A lysine in a loop of the bacterial sulfur carrier protein ThiS lay between the two chains of the starting antibody Fv, touched by both. Two arginines flanked it, beside a short helix offering a glutamate and hydrophobic side chains. All structures and binding effects described here were computed, and none was measured.

The target sequence was: MAIYLNGKKEEIEENVSISNLLEVRKIRPEVVTVELNNTTIKREQYGCTVLKNQDQVEFVYFMGGGREWKQNLKEMR

The starting design was: VH: QVQLVQSGAEVKKPGASVKVSCKASGYTFTDGRMHWVRQAPGQGLEWMGETLVKIGWVTYNEKFKGKATMTRDTSTSTAYMELSSLRSEDTAVYYCTININDEHFLAYWGQGTLVTVSS VL: DIVMTQTPLSLSVTPGQPASISCRSSQSLDRINEPTYLEWYLQKPGQSPKLLIYKVSNRYSGVPDRFSGSGSGTGFTLKISRVEAEDVGVYYCFQATGDVSTFGGGTKLEIK

Computed backbone of the complex, before any changes:
Amino acid sequence: MAIYLNGKKEEIEENVSISNLLEVRKIRPEVVTVELNNTTIKREQYGCTVLKNQDQVEFVYFMGGGREWKQNLKEMR
Amino acid sequence: QVQLVQSGAEVKKPGASVKVSCKASGYTFTDGRMHWVRQAPGQGLEWMGETLVKIGWVTYNEKFKGKATMTRDTSTSTAYMELSSLRSEDTAVYYCTININDEHFLAYWGQGTLVTVSS
Amino acid sequence: DIVMTQTPLSLSVTPGQPASISCRSSQSLDRINEPTYLEWYLQKPGQSPKLLIYKVSNRYSGVPDRFSGSGSGTGFTLKISRVEAEDVGVYYCFQATGDVSTFGGGTKLEIK
Repeated sequence: MAIYLNGKKEEIEENVSISNLLEVRKIRPEVVTVELNNTTIKREQYGCTVLKNQDQVEFVYFMGGGREWKQNLKEMR
Repeated sequence: QVQLVQSGAEVKKPGASVKVSCKASGYTFTDGRMHWVRQAPGQGLEWMGETLVKIGWVTYNEKFKGKATMTRDTSTSTAYMELSSLRSEDTAVYYCTININDEHFLAYWGQGTLVTVSS
Repeated sequence: DIVMTQTPLSLSVTPGQPASISCRSSQSLDRINEPTYLEWYLQKPGQSPKLLIYKVSNRYSGVPDRFSGSGSGTGFTLKISRVEAEDVGVYYCFQATGDVSTFGGGTKLEIK
């Protein structure tokens, strides 16, 4: 099945959660905010939120100290 | 003790395929990533790809897409790497190696499996 | 893919003298709020590779303190303060920062 991660189409397996996707990309959950179809997903829900075909997923990175910003949109999309 | 034990050496003819196994023990297999690394005779190390064992997700080095197929069987704690359409340049030692949990370094290596492709 | 270029290709060192091995990446390995996954491995003759340094500068368990790593961005260095006979082999840098991981070409260390 396919999703869009930071605007880029990605082929993924069935039954992949947000936590699984972060693990695949070696991203610590505490350094991002995850948006799924324009809805912010709480960190405690990453493990139970299973991705669906054509989902739009955005990883929005924090700068240290809790401020939100995006680093290099080409790599983060 | 963490241990990776690979299947034995193989001699193959061009056009054949080979499936190398890597049996893991001493840790929770699904907590790891299984990597495959190639070393042709007298050459350096080449990363071929990795399997996130928990879900079976494989990230391939583009050079090996269509050539290598990486799988795992969680019931036997065994990872596999299969090479298709073998050619003489596929002659190499193939290593399995892992990182466990969030430690993204390769501390444990299999003994290597020599695959020889000769006409 | 991130290309890792090692220099020198080989070096010959008198025992007790220092050695320095350089690794350069084709693009920055820096990430915001993430470690740089840059590692150094030693492959002794006839053996599987062994981890020396992870996350640029951390020595793996059991690695002597004469080994040290440093660097950031695109440039990384492995230093051996006093080379010993057991240090002979081929050294590889490795990046796991990108989605696809890559080894450097290797640096052969010999005793003269």

Numbering is sequential along each chain. Binder residues carry HC (heavy chain) or LC (light chain), and unprefixed residues belong to ThiS.

Initially, the lysine, K26, met HC R33, HC H104 and the backbone of LC A96. HC L52, HC I55 and HC W57 covered the surface around N20, L21 and V24. Salt bridges joined HC K54 to E23, LC E34 to R28 and LC D99 to R25.

The first mutant, LC R31G with LC A96P, left the modelled interaction about the same. LC R31 had only grazed the target, and the proline kept the backbone hydrogen bond to K26. The LC D99 salt bridge and an LC E34 hydrogen bond disappeared without evident net cost. The start remained the running best.

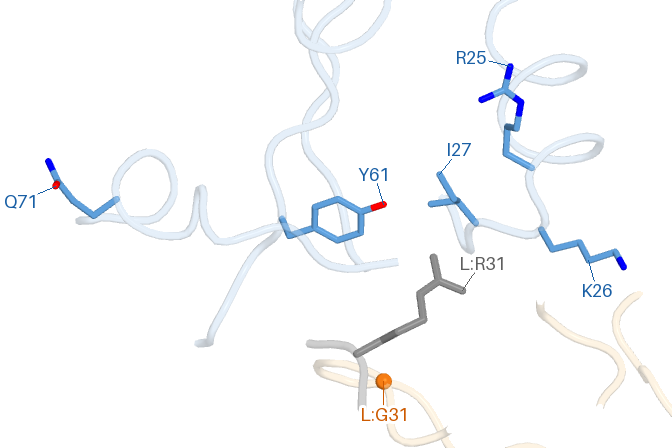
LC R31G near R25, K26 and I27, with the old side chain gray, the new one orange and target residues blue. Here and below, any dashes link polar atoms that lie close in one sampled model; some don't hold up in repeat predictions, and the text doesn't count them.

Combining HC R33K, HC I55R and LC E34D made the modelled interaction far weaker. No reliable pose emerged, so any explanation is tentative. Lysine and aspartate preserved charge but may have lacked the reach for E23 and R28, while arginine placed a charge where isoleucine had rested against N20.

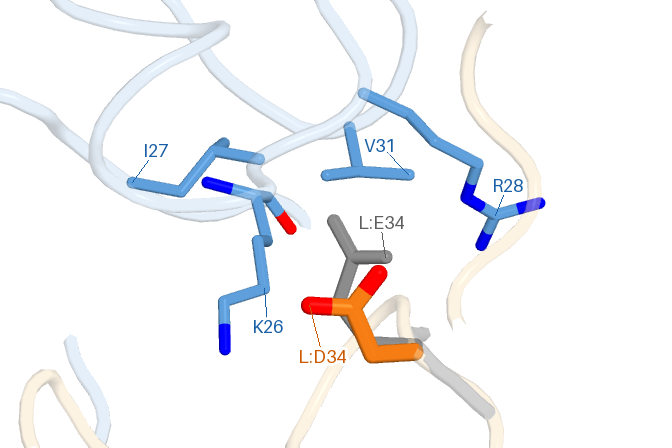
LC E34D near K26, R28 and V31, overlaid on the earlier pose.

With LC Q27N and LC E34N, the modelled interaction was essentially unchanged, and neither was kept. LC position 27 made no lasting contact in either form. LC N34 gave up the salt bridge and hydrogen bond to R28, suggesting that this pairing was dispensable.

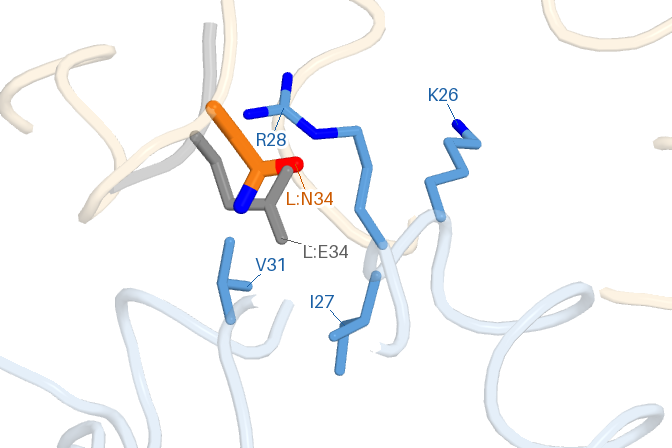
LC E34N beside K26, I27, R28 and V31.

Pairing HC G56N with LC E34N strengthened the modelled interaction, and both entered the running best. Where glycine had made no stable contact, HC N56 lay against E13 and hydrogen-bonded to it, although HC W57 lost touch with V16. LC N34 again only brushed the target. Since that substitution had appeared neutral in the preceding mutant, the E13 contact was the likelier source of the gain.

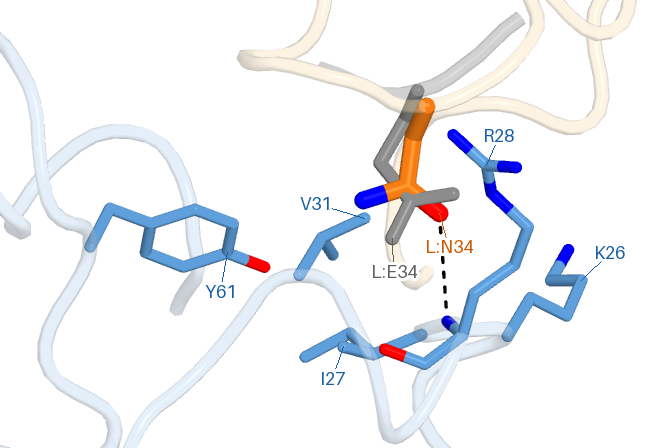
LC E34N among K26, I27, R28, V31 and Y61.

HC K54D with LC Y37E greatly weakened the modelled interaction and gave no dependable pose. The charge reversal probably turned the salt bridge to E23 into a repulsion. LC Y37 had only skimmed K26, but its share of the loss could not be separated.

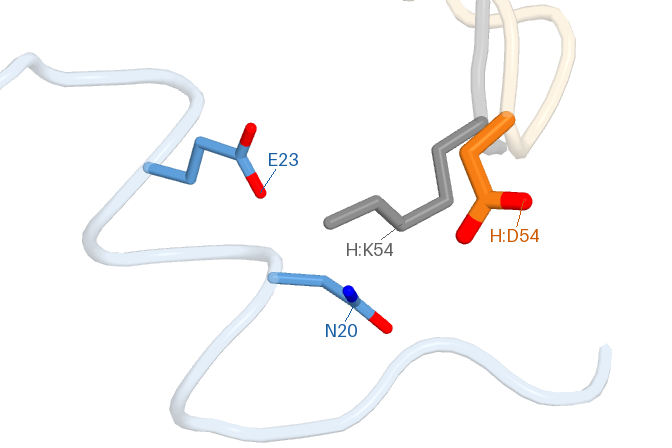
HC K54D near N20 and E23, overlaid on the earlier pose.

The mutant carrying LC Y37W and LC D99A had a weaker modelled interaction. Alanine could not replace the salt bridge to R25, tryptophan lost the slight K26 contact, and HC R33 released the V24 backbone. New contacts with M76 and K26 elsewhere did not compensate. Because the first mutant had tolerated losing the same bridge, that loss alone may not explain the result.

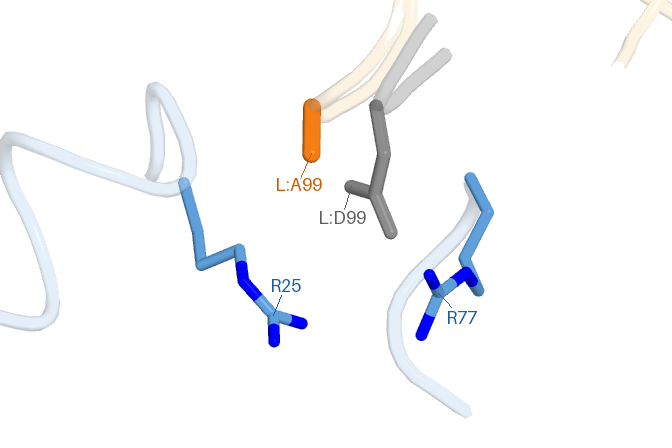
LC D99A beside R25 and R77.

After HC K54V, HC I55N and HC W57R, the modelled interaction became much weaker. The binder could not be placed with confidence. The substitutions removed the partner of E23 and put polar groups where nonpolar ones had covered I12, V16, L21 and V24, plausibly a poor match for that hydrophobic patch.

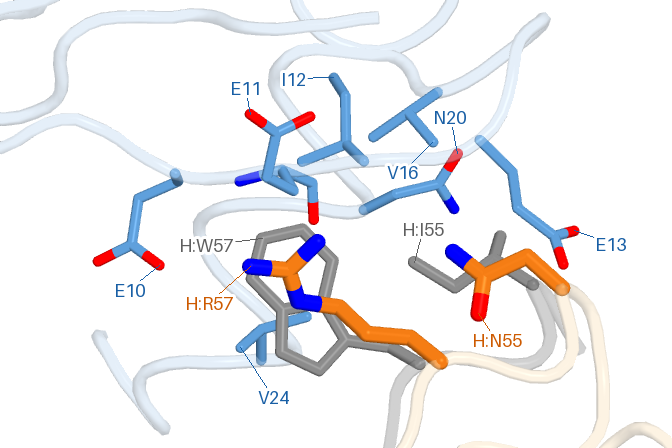
HC W57R and HC I55N near I12, V16, N20 and V24, overlaid on the earlier pose.

HC R33E and LC D99E together weakened the modelled interaction sharply, leaving no trustworthy pose. HC R33 had donated hydrogen bonds to the backbone of E23 and V24, which a charged glutamate side chain cannot do. The longer acid at LC position 99 may also have fitted R25 less well.

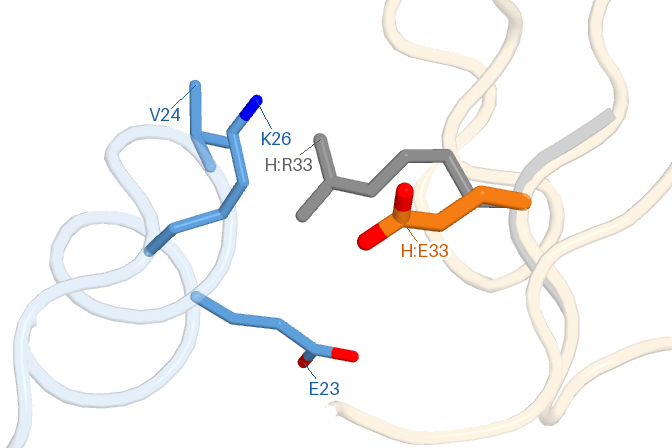
HC R33E near E23, V24 and K26, overlaid on the earlier pose.

HC R33F, HC L52H and LC I32K produced a far weaker modelled interaction, with the pose again uncertain. Phenylalanine could not supply the arginine's hydrogen bonds. Histidine and lysine brought polarity where leucine had lain against E23 and V24, and isoleucine against Y61 and M63. Any of these could have contributed.

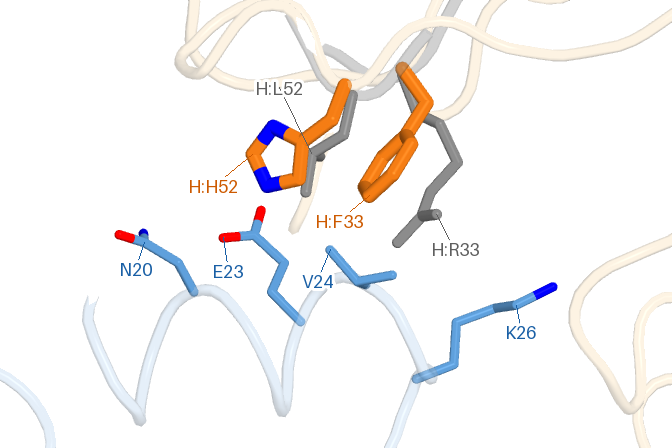
HC R33F and HC L52H near E23, V24 and K26, overlaid on the earlier pose.

With HC H104E and LC P35Y, the modelled interaction grew weaker. Glutamate made only marginal contact with K26 despite its complementary charge, whereas histidine had sat against it. Tyrosine met R28 more fully than proline had, apparently without offsetting that loss.

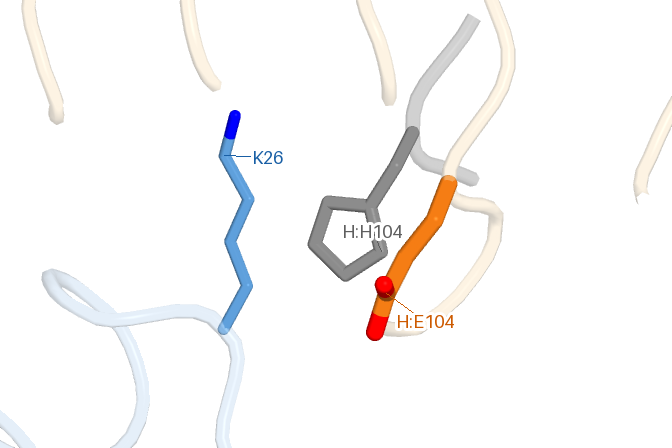
HC H104E beside K26.

LC I32P with LC P35N gave a stronger modelled interaction and became the running best. LC P32 kept Y61 but lost M63, and LC N35 merely grazed R28, as proline had. The gains lay elsewhere: LC N34 and LC G98 formed hydrogen bonds with K26, although HC R33 no longer rested on it. Moving the proline may have shaped the loop to present its polar groups better.

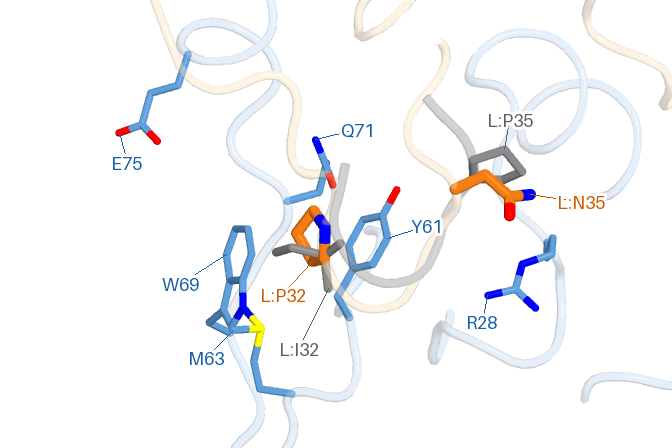
LC I32P and LC P35N near R28, Y61 and M63.

LC R31N, LC N33I and LC G98Y strengthened the modelled interaction, and all three were carried forward. LC N33 had touched V31 and hydrogen-bonded to the F62 backbone. Isoleucine instead nestled among I27, V31, V32, Y61 and L73, keeping a backbone bond to R28. LC N31 exchanged the arginine's bonds to R25 and K26 for contact with M76, while LC Y98 lay against M76 and R77 and LC P32 gained a backbone bond to R28. Burial of more nonpolar surface probably helped, though no substitution was tested alone.

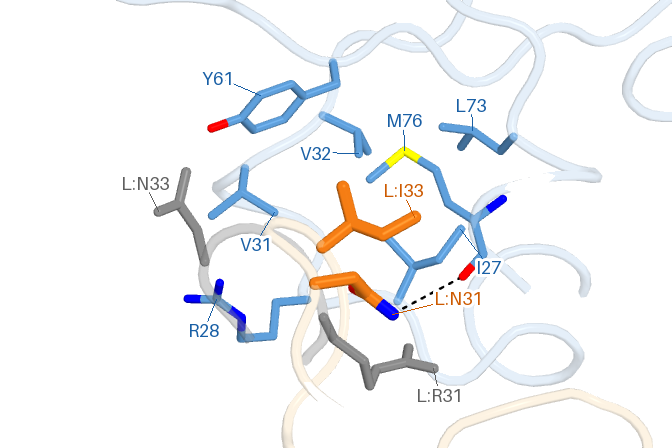
LC N33I and LC R31N near I27, V32, Y61, L73 and M76, with the old binder overlaid on the new pose.

Introducing HC N56R and LC P32I made the modelled interaction weaker. Arginine replaced the snug hydrogen-bonded contact at E13 with a salt bridge, and isoleucine reproduced the proline's contacts. These local changes explained little, but LC Y98 also lost M76 and R77, which may have mattered more.

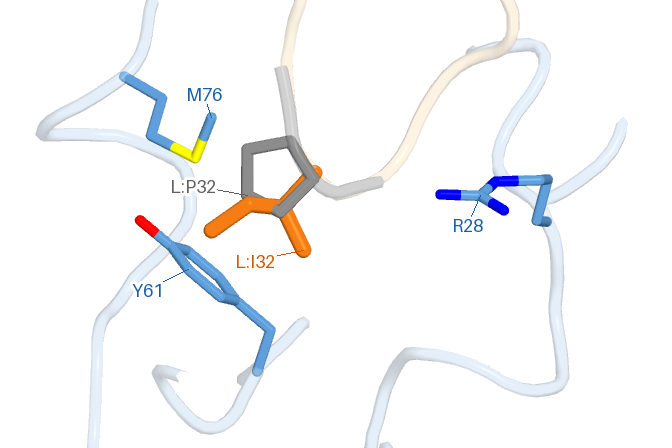
LC P32I near R28, Y61 and M76.

A mutant with LC I33M, LC T97D and LC Y98E showed a weaker modelled interaction. Methionine reached F59 but lost V31 and L73, aspartate hardly engaged the target, and glutamate traded the tyrosine's packing for a salt bridge to R77. HC E50 gained a bridge to K26, yet hydrogen bonds from the light-chain backbone to K26 and R28 were lost. The added charge pairs seemed a poor exchange for close fit.

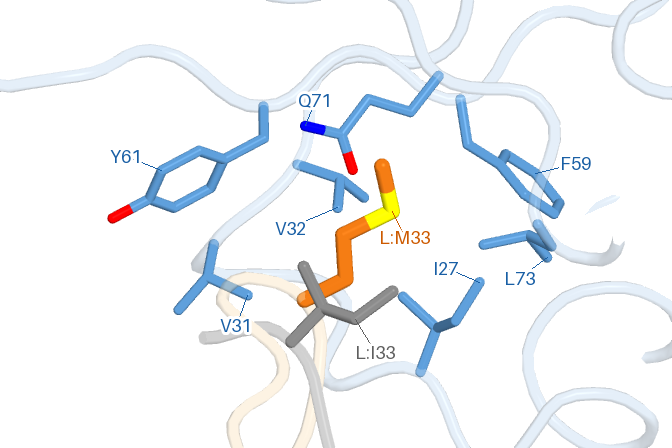
LC I33M among I27, V31, V32, F59, Y61 and L73.

HC R33Q, HC H104Q and LC Y98D left the modelled interaction far weaker. All three original residues had contacted K26, and the mutant adopted a different pose, with HC Q33 at G66, HC Q104 at R67 and LC D98 at R28 and G65. Their grip around the lysine had probably helped orient the binder.

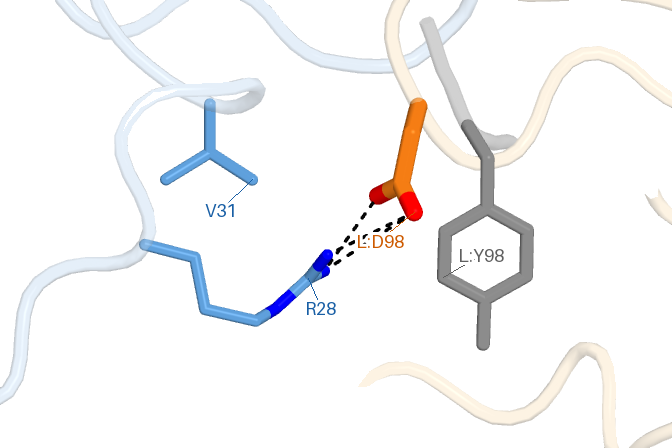
LC Y98D near R28 and V31, with the old binder overlaid on the new pose.

The best design overall carried HC G56N together with LC R31N, LC I32P, LC N33I, LC E34N, LC P35N and LC G98Y. Its modelled interaction was far stronger than that of the start, and its interface was predicted with moderate confidence.

Its sequence was: VH: QVQLVQSGAEVKKPGASVKVSCKASGYTFTDGRMHWVRQAPGQGLEWMGETLVKINWVTYNEKFKGKATMTRDTSTSTAYMELSSLRSEDTAVYYCTININDEHFLAYWGQGTLVTVSS VL: DIVMTQTPLSLSVTPGQPASISCRSSQSLDNPINNTYLEWYLQKPGQSPKLLIYKVSNRYSGVPDRFSGSGSGTGFTLKISRVEAEDVGVYYCFQATYDVSTFGGGTKLEIK

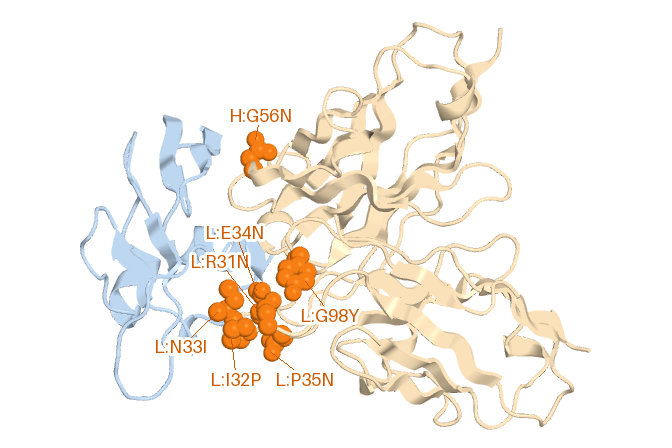
The final complex, with ThiS pale blue, the binder pale orange and side chains that differ from the start as orange spheres.

The predictions favored a binder that surrounded the K26 loop with hydrogen bonds and covered the hydrophobic patches on either side. On the heavy chain, this meant a long hydrogen-bond donor at HC R33, a ring against K26 at HC H104, a positive charge facing E23 at HC K54 and a neutral amide for E13 at HC N56. HC L52, HC I55 and HC W57 supplied nonpolar cover. On the light chain, the favored arrangement had a proline at LC P32, a branched hydrophobic side chain at LC I33, an amide for the target backbone at LC N34, an aromatic ring over M76 and R77 at LC Y98, and an acid for R25 and R77 at LC D99.

The predictions disfavored replacing HC R33 or HC K54, making the hydrophobic contacts polar, and adding acids simply because the central loop was basic. Since every mutant combined substitutions, these preferences were better supported for groups of positions than for any single one.